The site on this target, a bacterial LysR family transcriptional activator of the hca operon, posed a problem of mixed chemistry. Aliphatic and aromatic side chains, spread over helices and loops, lay among acidic and basic ones, so a binder had to cover nonpolar surface while accommodating nearby charges. All structures and effects described here came from structure prediction rather than measurement, and real binding may differ.

Target sequence: MELRHLRYFIGVVETGSFTAAAEHLHTAQPSLSRQIRDLEAYVGTTLLTRTSRHLELTNAGRVFLDEARLTLAQAEGFYPISTDGLKRADKLHITFACNWL

Starting binder, a 92-residue minibinder: SSNEEKIMDAPKGKFIFRLLEQNPDNVSEKDALIVIESAKKVVEGVDSEELKTLIKDSLKKVKKAKTSKERLKVLKEFKTKFNKIAIKILNQ

Co-folded model of the target and the binder:
Amino acid sequence: MELRHLRYFIGVVETGSFTAAAEHLHTAQPSLSRQIRDLEAYVGTTLLTRTSRHLELTNAGRVFLDEARLTLAQAEGFYPISTDGLKRADKLHITFACNWL
Amino acid sequence: SSNEEKIMDAPKGKFIFRLLEQNPDNVSEKDALIVIESAKKVVEGVDSEELKTLIKDSLKKVKKAKTSKERLKVLKEFKTKFNKIAIKILNQ
Repeated sequence: MELRHLRYFIGVVETGSFTAAAEHLHTAQPSLSRQIRDLEAYVGTTLLTRTSRHLELTNAGRVFLDEARLTLAQAEGFYPISTDGLKRADKLHITFACNWL
Repeated sequence: SSNEEKIMDAPKGKFIFRLLEQNPDNVSEKDALIVIESAKKVVEGVDSEELKTLIKDSLKKVKKAKTSKERLKVLKEFKTKFNKIAIKILNQ
């Protein structure tokens, strides 16, 4: 799982459609749907349900949406030293874990 | 990237903990262990004996707990202690 999977989930929620989200994200709808199912398996529960007309968040999906947005906002707010900062990478990992507050 | 894969365990653990807080009478041993194991994966490789000891003790307490209330108490204490240690490391 990577941060792009959070972006994909948010995109599906905000557009209300796998087709529209796939167009916005420059991917195929079957691939997007598969990656959302993989995300659901990774977190251990369903986040989205399809009705005959609508895509809906589960209660777990609403909770995960909040965590996904916070994680992406935190990732955008830091400047990782990609190859040379083991101590800085440790601090970044601790910062993400510490957001339990 | 490898960093992104480790970072993804943070939202997973936080998400599961929030679900358990919403349903405090249904806190399984398996779910409580996942919360602590997710935090462990995020800080894997961090050189801190305090974090290692906290994680080891908290996993042991979850396994010994007999009720949902006891397991949730272990998780709440883990969160508080983890954050205190993390703040000390971040201030070094």

In the starting model, binder helix 1 ran past the target's Tyr42, Val63 and Glu67, while helices 2 and 4 met the target segment from His93 to Trp100. Each mutant was built on the baseline, meaning the best design up to that point, and compared with it.

## Mutant 1

Val42Thr, Ile87Val and Ile89Val together were expected to hurt binding. In helix 2, Val42 had touched the target's His93 and Ala97 and made a backbone hydrogen bond to His93, whereas the more polar threonine kept only the Ala97 contact. In helix 4, the shorter Val87 still grazed target Cys98, and Val89 still met Ile94. The lost His93 contacts may have mattered, but no edit was tested alone. The baseline was unchanged.

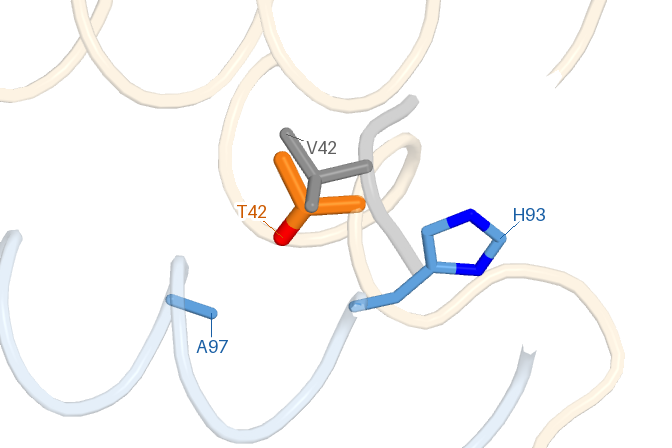
Val42Thr beside target His93 and Ala97, with the old side chain in gray, the new one in orange and target residues in blue. These views use one predicted model apiece and draw its polar contacts as dashes; the discussion ignores those that don't recur across predictions.

## Mutant 2

Combining Ile7Ser with Gly45Lys was expected to hurt badly. Ile7, in helix 1, had rested against the target's His93 and Phe96, while Gly45, in a loop, had only skimmed target Asp90. The mutant could not be placed reliably on the target. A small polar serine may have left the aromatic rings uncovered, or lysine may have strained a loop that needed glycine's flexibility. Both edits were dropped.

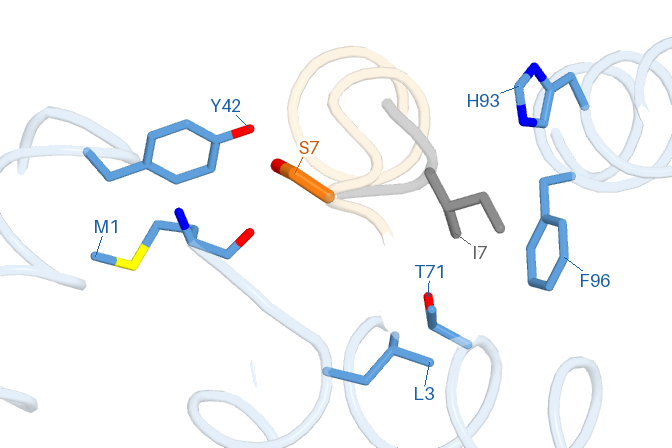
Ile7Ser laid onto the baseline's pose, near target Leu3, His93 and Phe96.

## Mutant 3

The single edit Asn3Glu was expected to help. Near the start of helix 1, glutamate preserved asparagine's hydrogen bond to target His93. Elsewhere, binder Glu4 gained contact with target Glu2, and binder Phe78 lost contact with target Trp100. A charged carboxylate may have been a better partner for histidine than a neutral amide, although the contacts did not establish this. The mutant became the baseline.

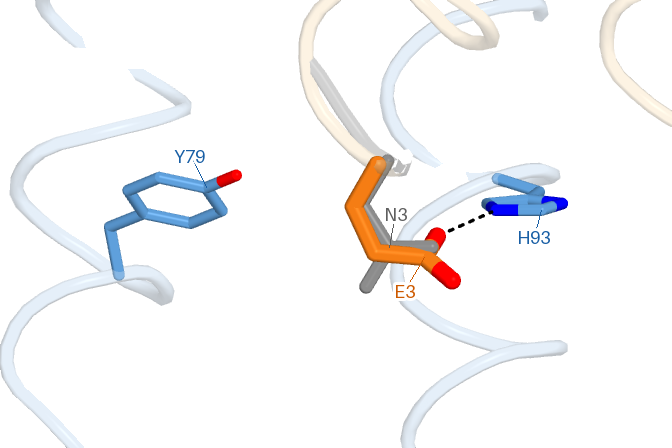
Asn3Glu with target Tyr79 and His93.

## Mutant 4

Gln22Phe with Phe82Leu was expected to hurt, and neither was retained. Phenylalanine at position 22 of helix 1 could not replace glutamine's hydrogen bond to target Asn59, and it only brushed Val63. In helix 4, Phe82 had covered target Ala97 and Cys98, but the smaller leucine reached only Ala97. Binder Glu4 and Asp9 also lost hydrogen bonds, and a new salt bridge from binder Lys14 to target Glu67 apparently did not compensate.

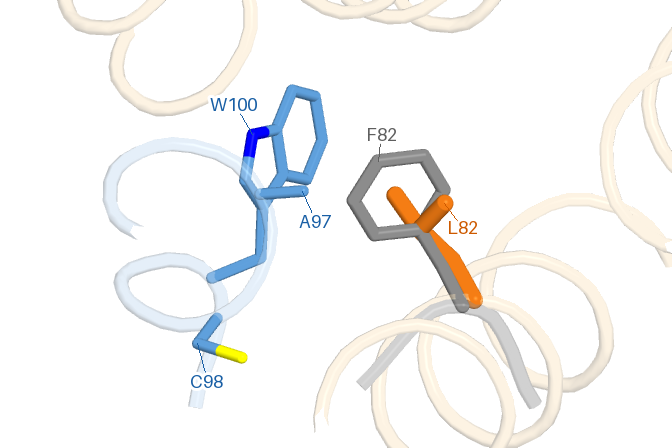
Phe82Leu with target Ala97, Cys98 and Trp100.

## Mutant 5

Arg18Ile was expected to make little difference. Arg18, in helix 1, had lain against target Val63 and Glu67 and formed salt bridges with Asp66 and Glu67. Isoleucine preserved the packing without the charge, while binder Leu19 slipped away from Val63. The salt bridges therefore seemed dispensable, perhaps because surface ion pairs gain little over solvation by water. Arginine stayed in the baseline.

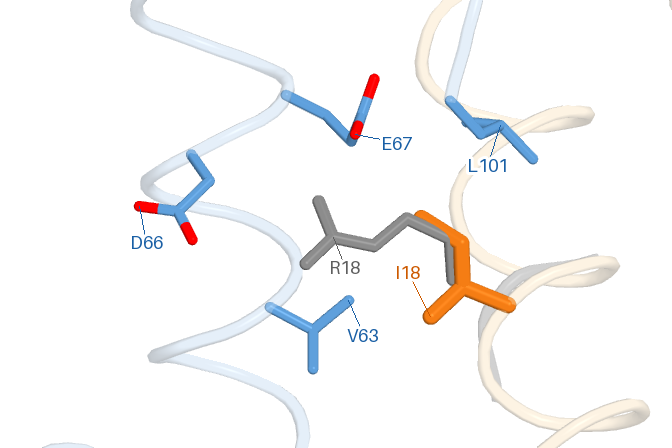
Arg18Ile facing target Val63, Asp66 and Glu67.

## Mutant 6

A large drop in predicted binding followed Leu19Ser and Leu90Ser. Leu19 of helix 1 had covered the target's Ala60 and Val63, and Leu90 of helix 4 had met its Lys91, Ile94 and Trp100. With both replaced, the model gave no dependable binding arrangement. Serine probably offered too little nonpolar surface at one or both patches, and the pair was discarded.

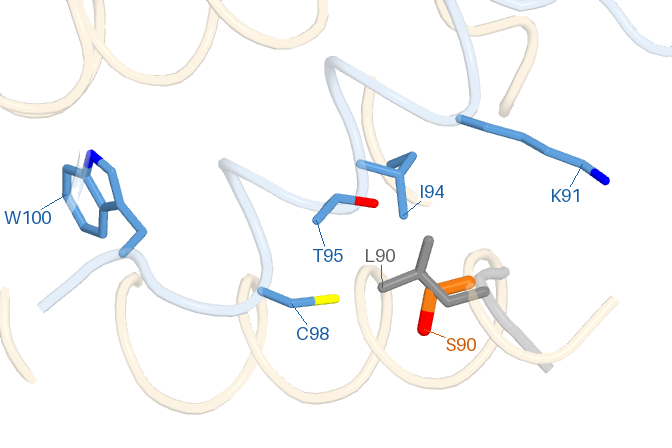
Leu90Ser near target Lys91, Ile94 and Trp100.

## Mutant 7

Asp9Gly and Ile89Leu were expected to help greatly. Glycine in helix 1 gave up aspartate's hydrogen bonds to target Tyr42 and remained only in slight contact with it. Leu89, in helix 4, met target Ile94 as isoleucine had, and binder Pro11 gained contact with target Glu67. These small shifts did not explain so large a gain. Removal of a charge near the interface or leucine's greater helix propensity may have contributed. Both edits entered the baseline.

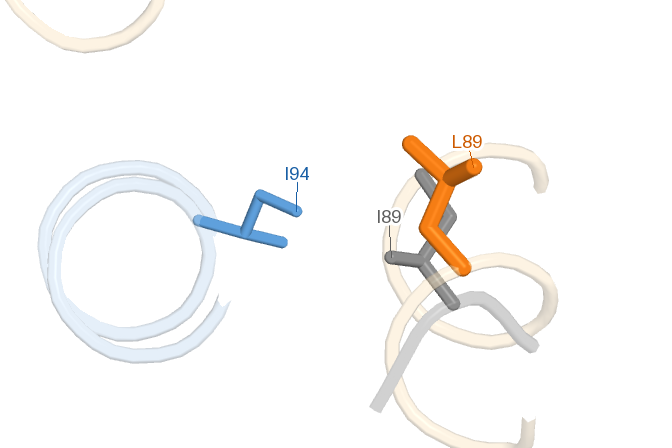
Ile89Leu next to target Ile94.

## Mutant 8

The triple edit Ile16Tyr, Ile36Val and Ser38Phe was expected to hurt severely. Ile16, in helix 1, had grazed target Val43, but tyrosine made no lasting contact, and positions 36 and 38 of helix 2 had none before or after. Some contacts even appeared elsewhere, including binder Ala39 with target Trp100. The interface thus did not account for the result, and the bulky rings may instead have disturbed the binder's own fold. The baseline stood.

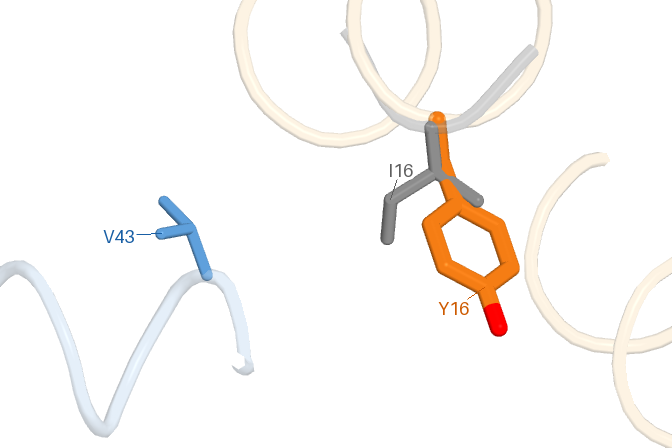
Ile16Tyr near target Val43.

## Mutant 9

Lys6Gly on its own was expected to hurt. The lysine, in helix 1, had leaned against target His93, which glycine could not reach, and binder Glu3 lost its hydrogen bond to the same histidine. Binder Lys14 exchanged a hydrogen bond to the backbone of target Phe96 for one to that of Asn99, and gained a salt bridge with Glu67. A looser hold on His93 was a plausible cause in this setting, and the edit was set aside.

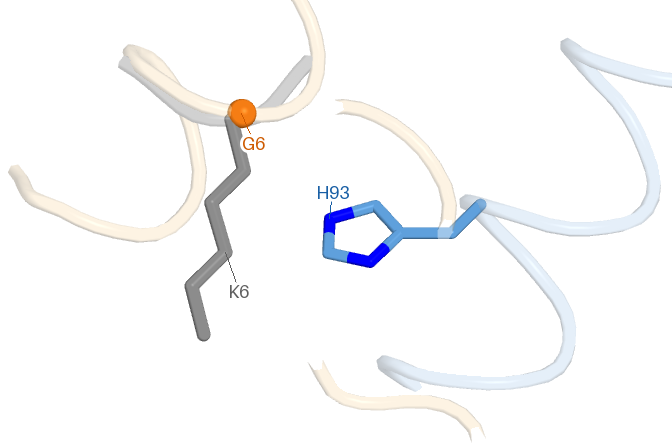
Lys6Gly beside target His93.

## Mutant 10

Predicted binding was about the same with Val42Thr and Ile87Lys. Thr42 again lost the packing against target His93, but this time kept the backbone hydrogen bond as well as the Ala97 contact. Lys87 reached target Cys98, which isoleucine had not consistently touched. Threonine was thus tolerated in this combination, suggesting that it need not have caused the decline in mutant 1. Neither edit was adopted.

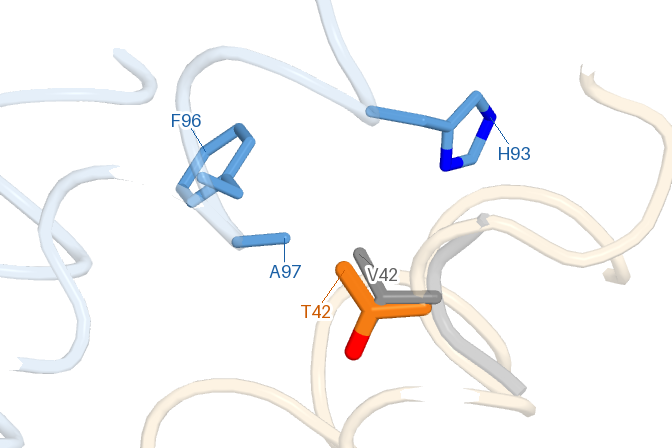
Val42Thr with target His93, Phe96 and Ala97.

## Mutant 11

Arg18Lys was expected neither to help nor to hurt. Lysine maintained contact with target Val63 and Glu67 and the salt bridge to Glu67, but lost the one to Asp66. Taken with Arg18Ile, this suggested that the position was indifferent to charge among side chains able to lie across that patch. The baseline kept arginine.

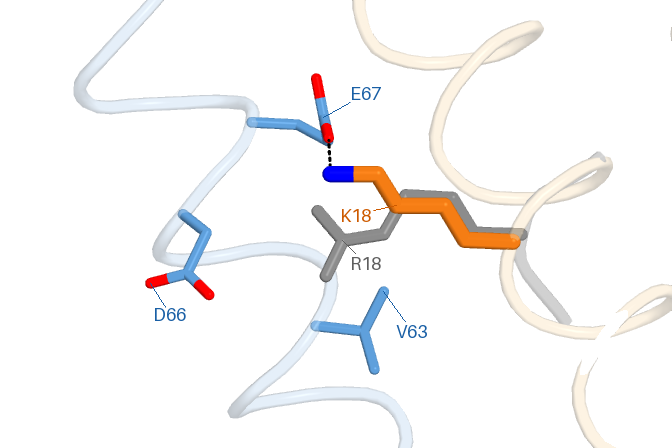
Arg18Lys facing target Val63, Asp66 and Glu67.

## Mutant 12

No appreciable effect was expected from Glu3Asp. The shorter acid still hydrogen-bonded to target His93 and also nestled against it. Because both acids performed alike and glutamate had outperformed asparagine, negative charge seemed to matter more than length here. Glu3 remained in the baseline.

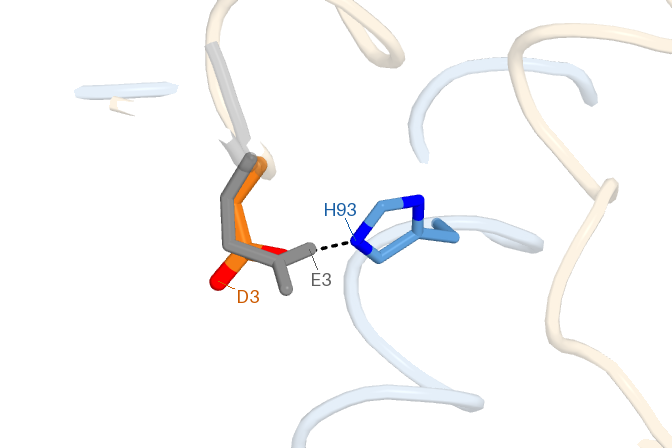
Glu3Asp beside target His93.

## Mutant 13

Phe15Leu together with Leu19Val was expected to hurt substantially. Phe15, in helix 1, had occupied a largely nonpolar patch formed by target Val43, Thr45, Leu47, Ala60, Val63 and Phe64, with Leu19 covering Ala60 and Val63 a turn later. The mutant had no trustworthy docked structure. Although both replacements were hydrophobic, they were smaller and probably left the patch underfilled. They were not carried forward.

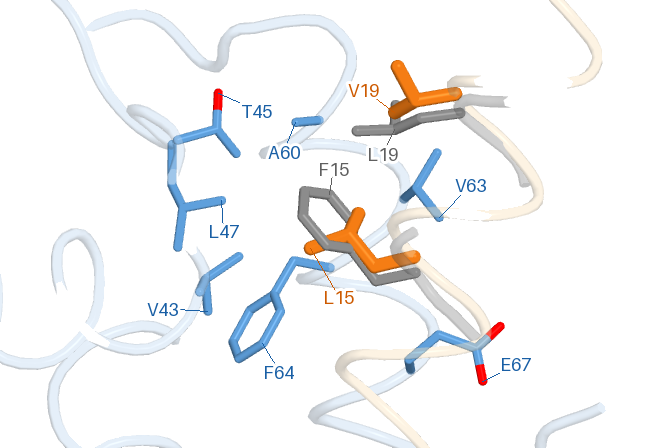
Phe15Leu and Leu19Val among target Val43, Leu47, Ala60, Val63 and Phe64.

## Mutant 14

Pro11Ala and Lys12Arg, both in helix 1, were expected to leave binding essentially unchanged. Proline had met target Phe64, Glu67 and Thr71, whereas alanine only skimmed the last two. Arginine reproduced lysine's contact with target Tyr42 and the hydrogen bond to its backbone. Binder Phe15 lost contact with target Leu47, while binder Gly9 gained a backbone hydrogen bond to Tyr42. Gains and losses may have cancelled, and the baseline was retained.

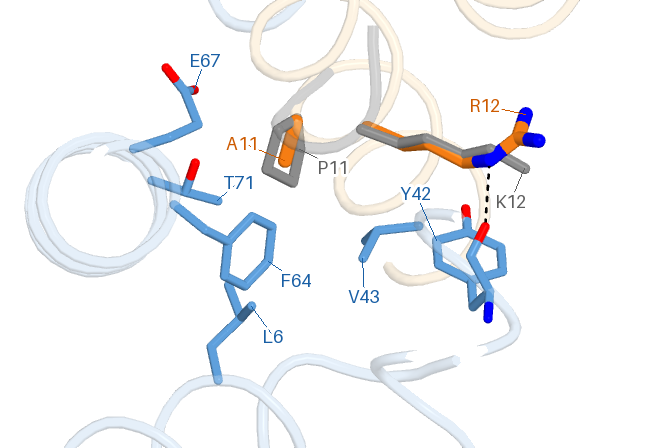
Pro11Ala and Lys12Arg with target Tyr42, Phe64, Glu67 and Thr71.

## Mutant 15

Lys79Val, Phe82Val and Asn83Met, all in helix 4, were expected to hurt heavily. Lys79 had lain along target Trp100 and Leu101, Phe82 had covered Ala97, and Asn83 had lightly touched Cys98 and Trp100. The model could no longer position the binder with any certainty. The short, branched valines may have failed to reach the target or weakened the helix, though their effect could not be separated from methionine's. All were discarded.

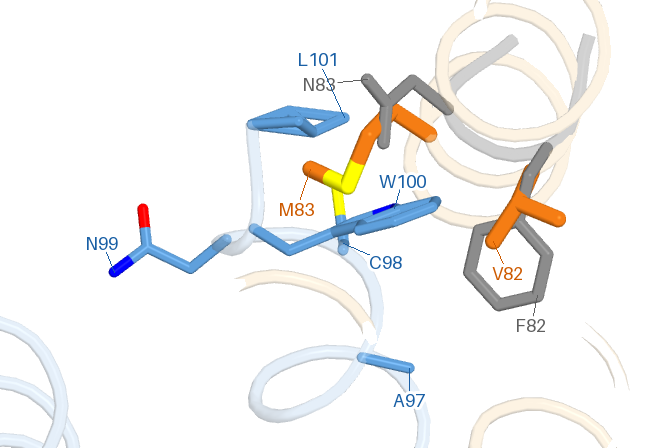
Asn83Met and Phe82Val laid onto the baseline's pose, near target Ala97, Cys98 and Trp100.

## Mutant 16

Binding was expected to suffer greatly from Glu5Trp and Val46Phe. Glu5, in helix 1, had been in marginal contact with target Met1 and Tyr42, while the loop residue Val46 had fitted against target Asp90 and Ile94. No convincing complex emerged for the mutant. One or both large rings may have exceeded the available space, and the baseline kept its original residues.

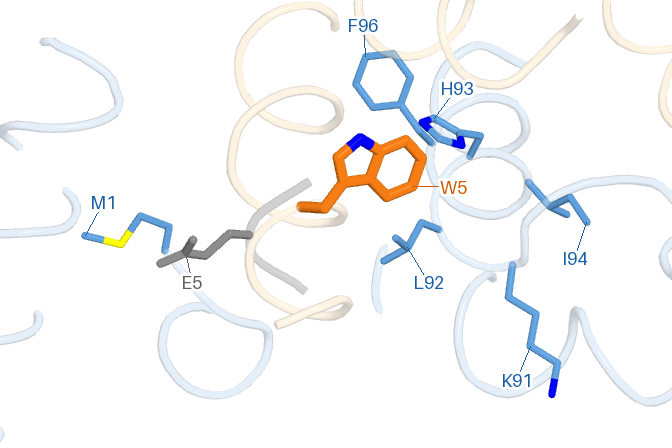
Glu5Trp with target Met1, His93, Ile94 and Phe96.

## Mutant 17

Lys6Gly, Pro11Val and Ala39Ile together were expected to help. In helix 2, isoleucine reached target Trp100, which alanine had not steadily contacted. Val11 kept proline's contacts with target Phe64 and Thr71, though not Glu67, and Gly6 only grazed target His93. Binder Glu3 now hydrogen-bonded to His93 through the backbone, touched target Leu92 and formed a salt bridge with Arg88. Since Lys6Gly alone had been unfavorable, the other edits probably outweighed or altered its effect. All three were carried forward.

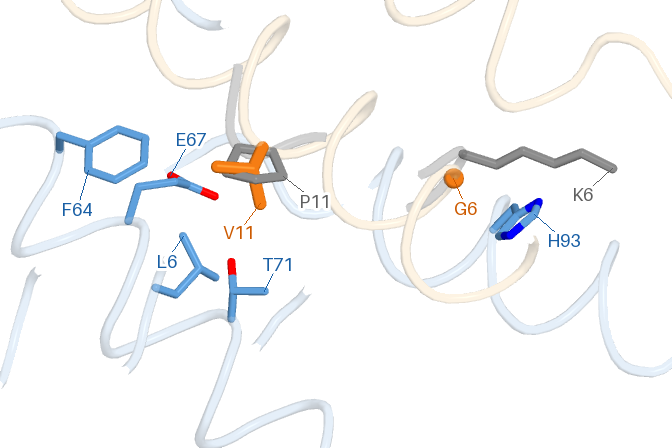
Pro11Val and Lys6Gly with target Phe64, Glu67, Thr71 and His93.

## The resulting design and the target's preferences

Mutant 17 was the best design overall, carrying Asn3Glu, Lys6Gly, Asp9Gly, Pro11Val, Ala39Ile and Ile89Leu. Its interface was modelled with confidence, and it was expected to bind far better than the starting binder.

Final sequence: SSEEEGIMGAVKGKFIFRLLEQNPDNVSEKDALIVIESIKKVVEGVDSEELKTLIKDSLKKVKKAKTSKERLKVLKEFKTKFNKIAIKLLNQ

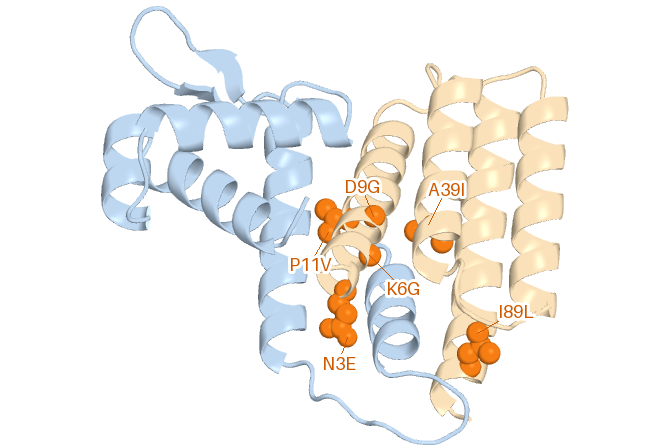
The whole final complex, with the target in pale blue, the binder in pale orange and side chains that differ from the start as orange spheres.

The predictions favored well-fitted nonpolar side chains at the heart of the interface. Binder Phe15 and Leu19 covered the target patch around Ala60 and Val63, and Ile7 met target Phe96. Binder Val46, Leu89 and Leu90 gathered around target Ile94, Phe82 covered Ala97 and Cys98, and Ile39 and the long chain of Lys79 flanked Trp100. Support for these positions came from contacts and combined edits, so their individual contributions remained uncertain.

Among polar positions, the predictions favored an acid at binder position 3, near target His93 and Arg88, while position 18 accepted arginine, lysine or isoleucine. Glycine at position 9 was favored in company with Leu89, and glycine at position 6 only alongside Val11 and Ile39. The combinations to avoid were those that shrank the nonpolar anchors, replaced them with serine, or introduced bulky rings at the margins of the interface or away from it.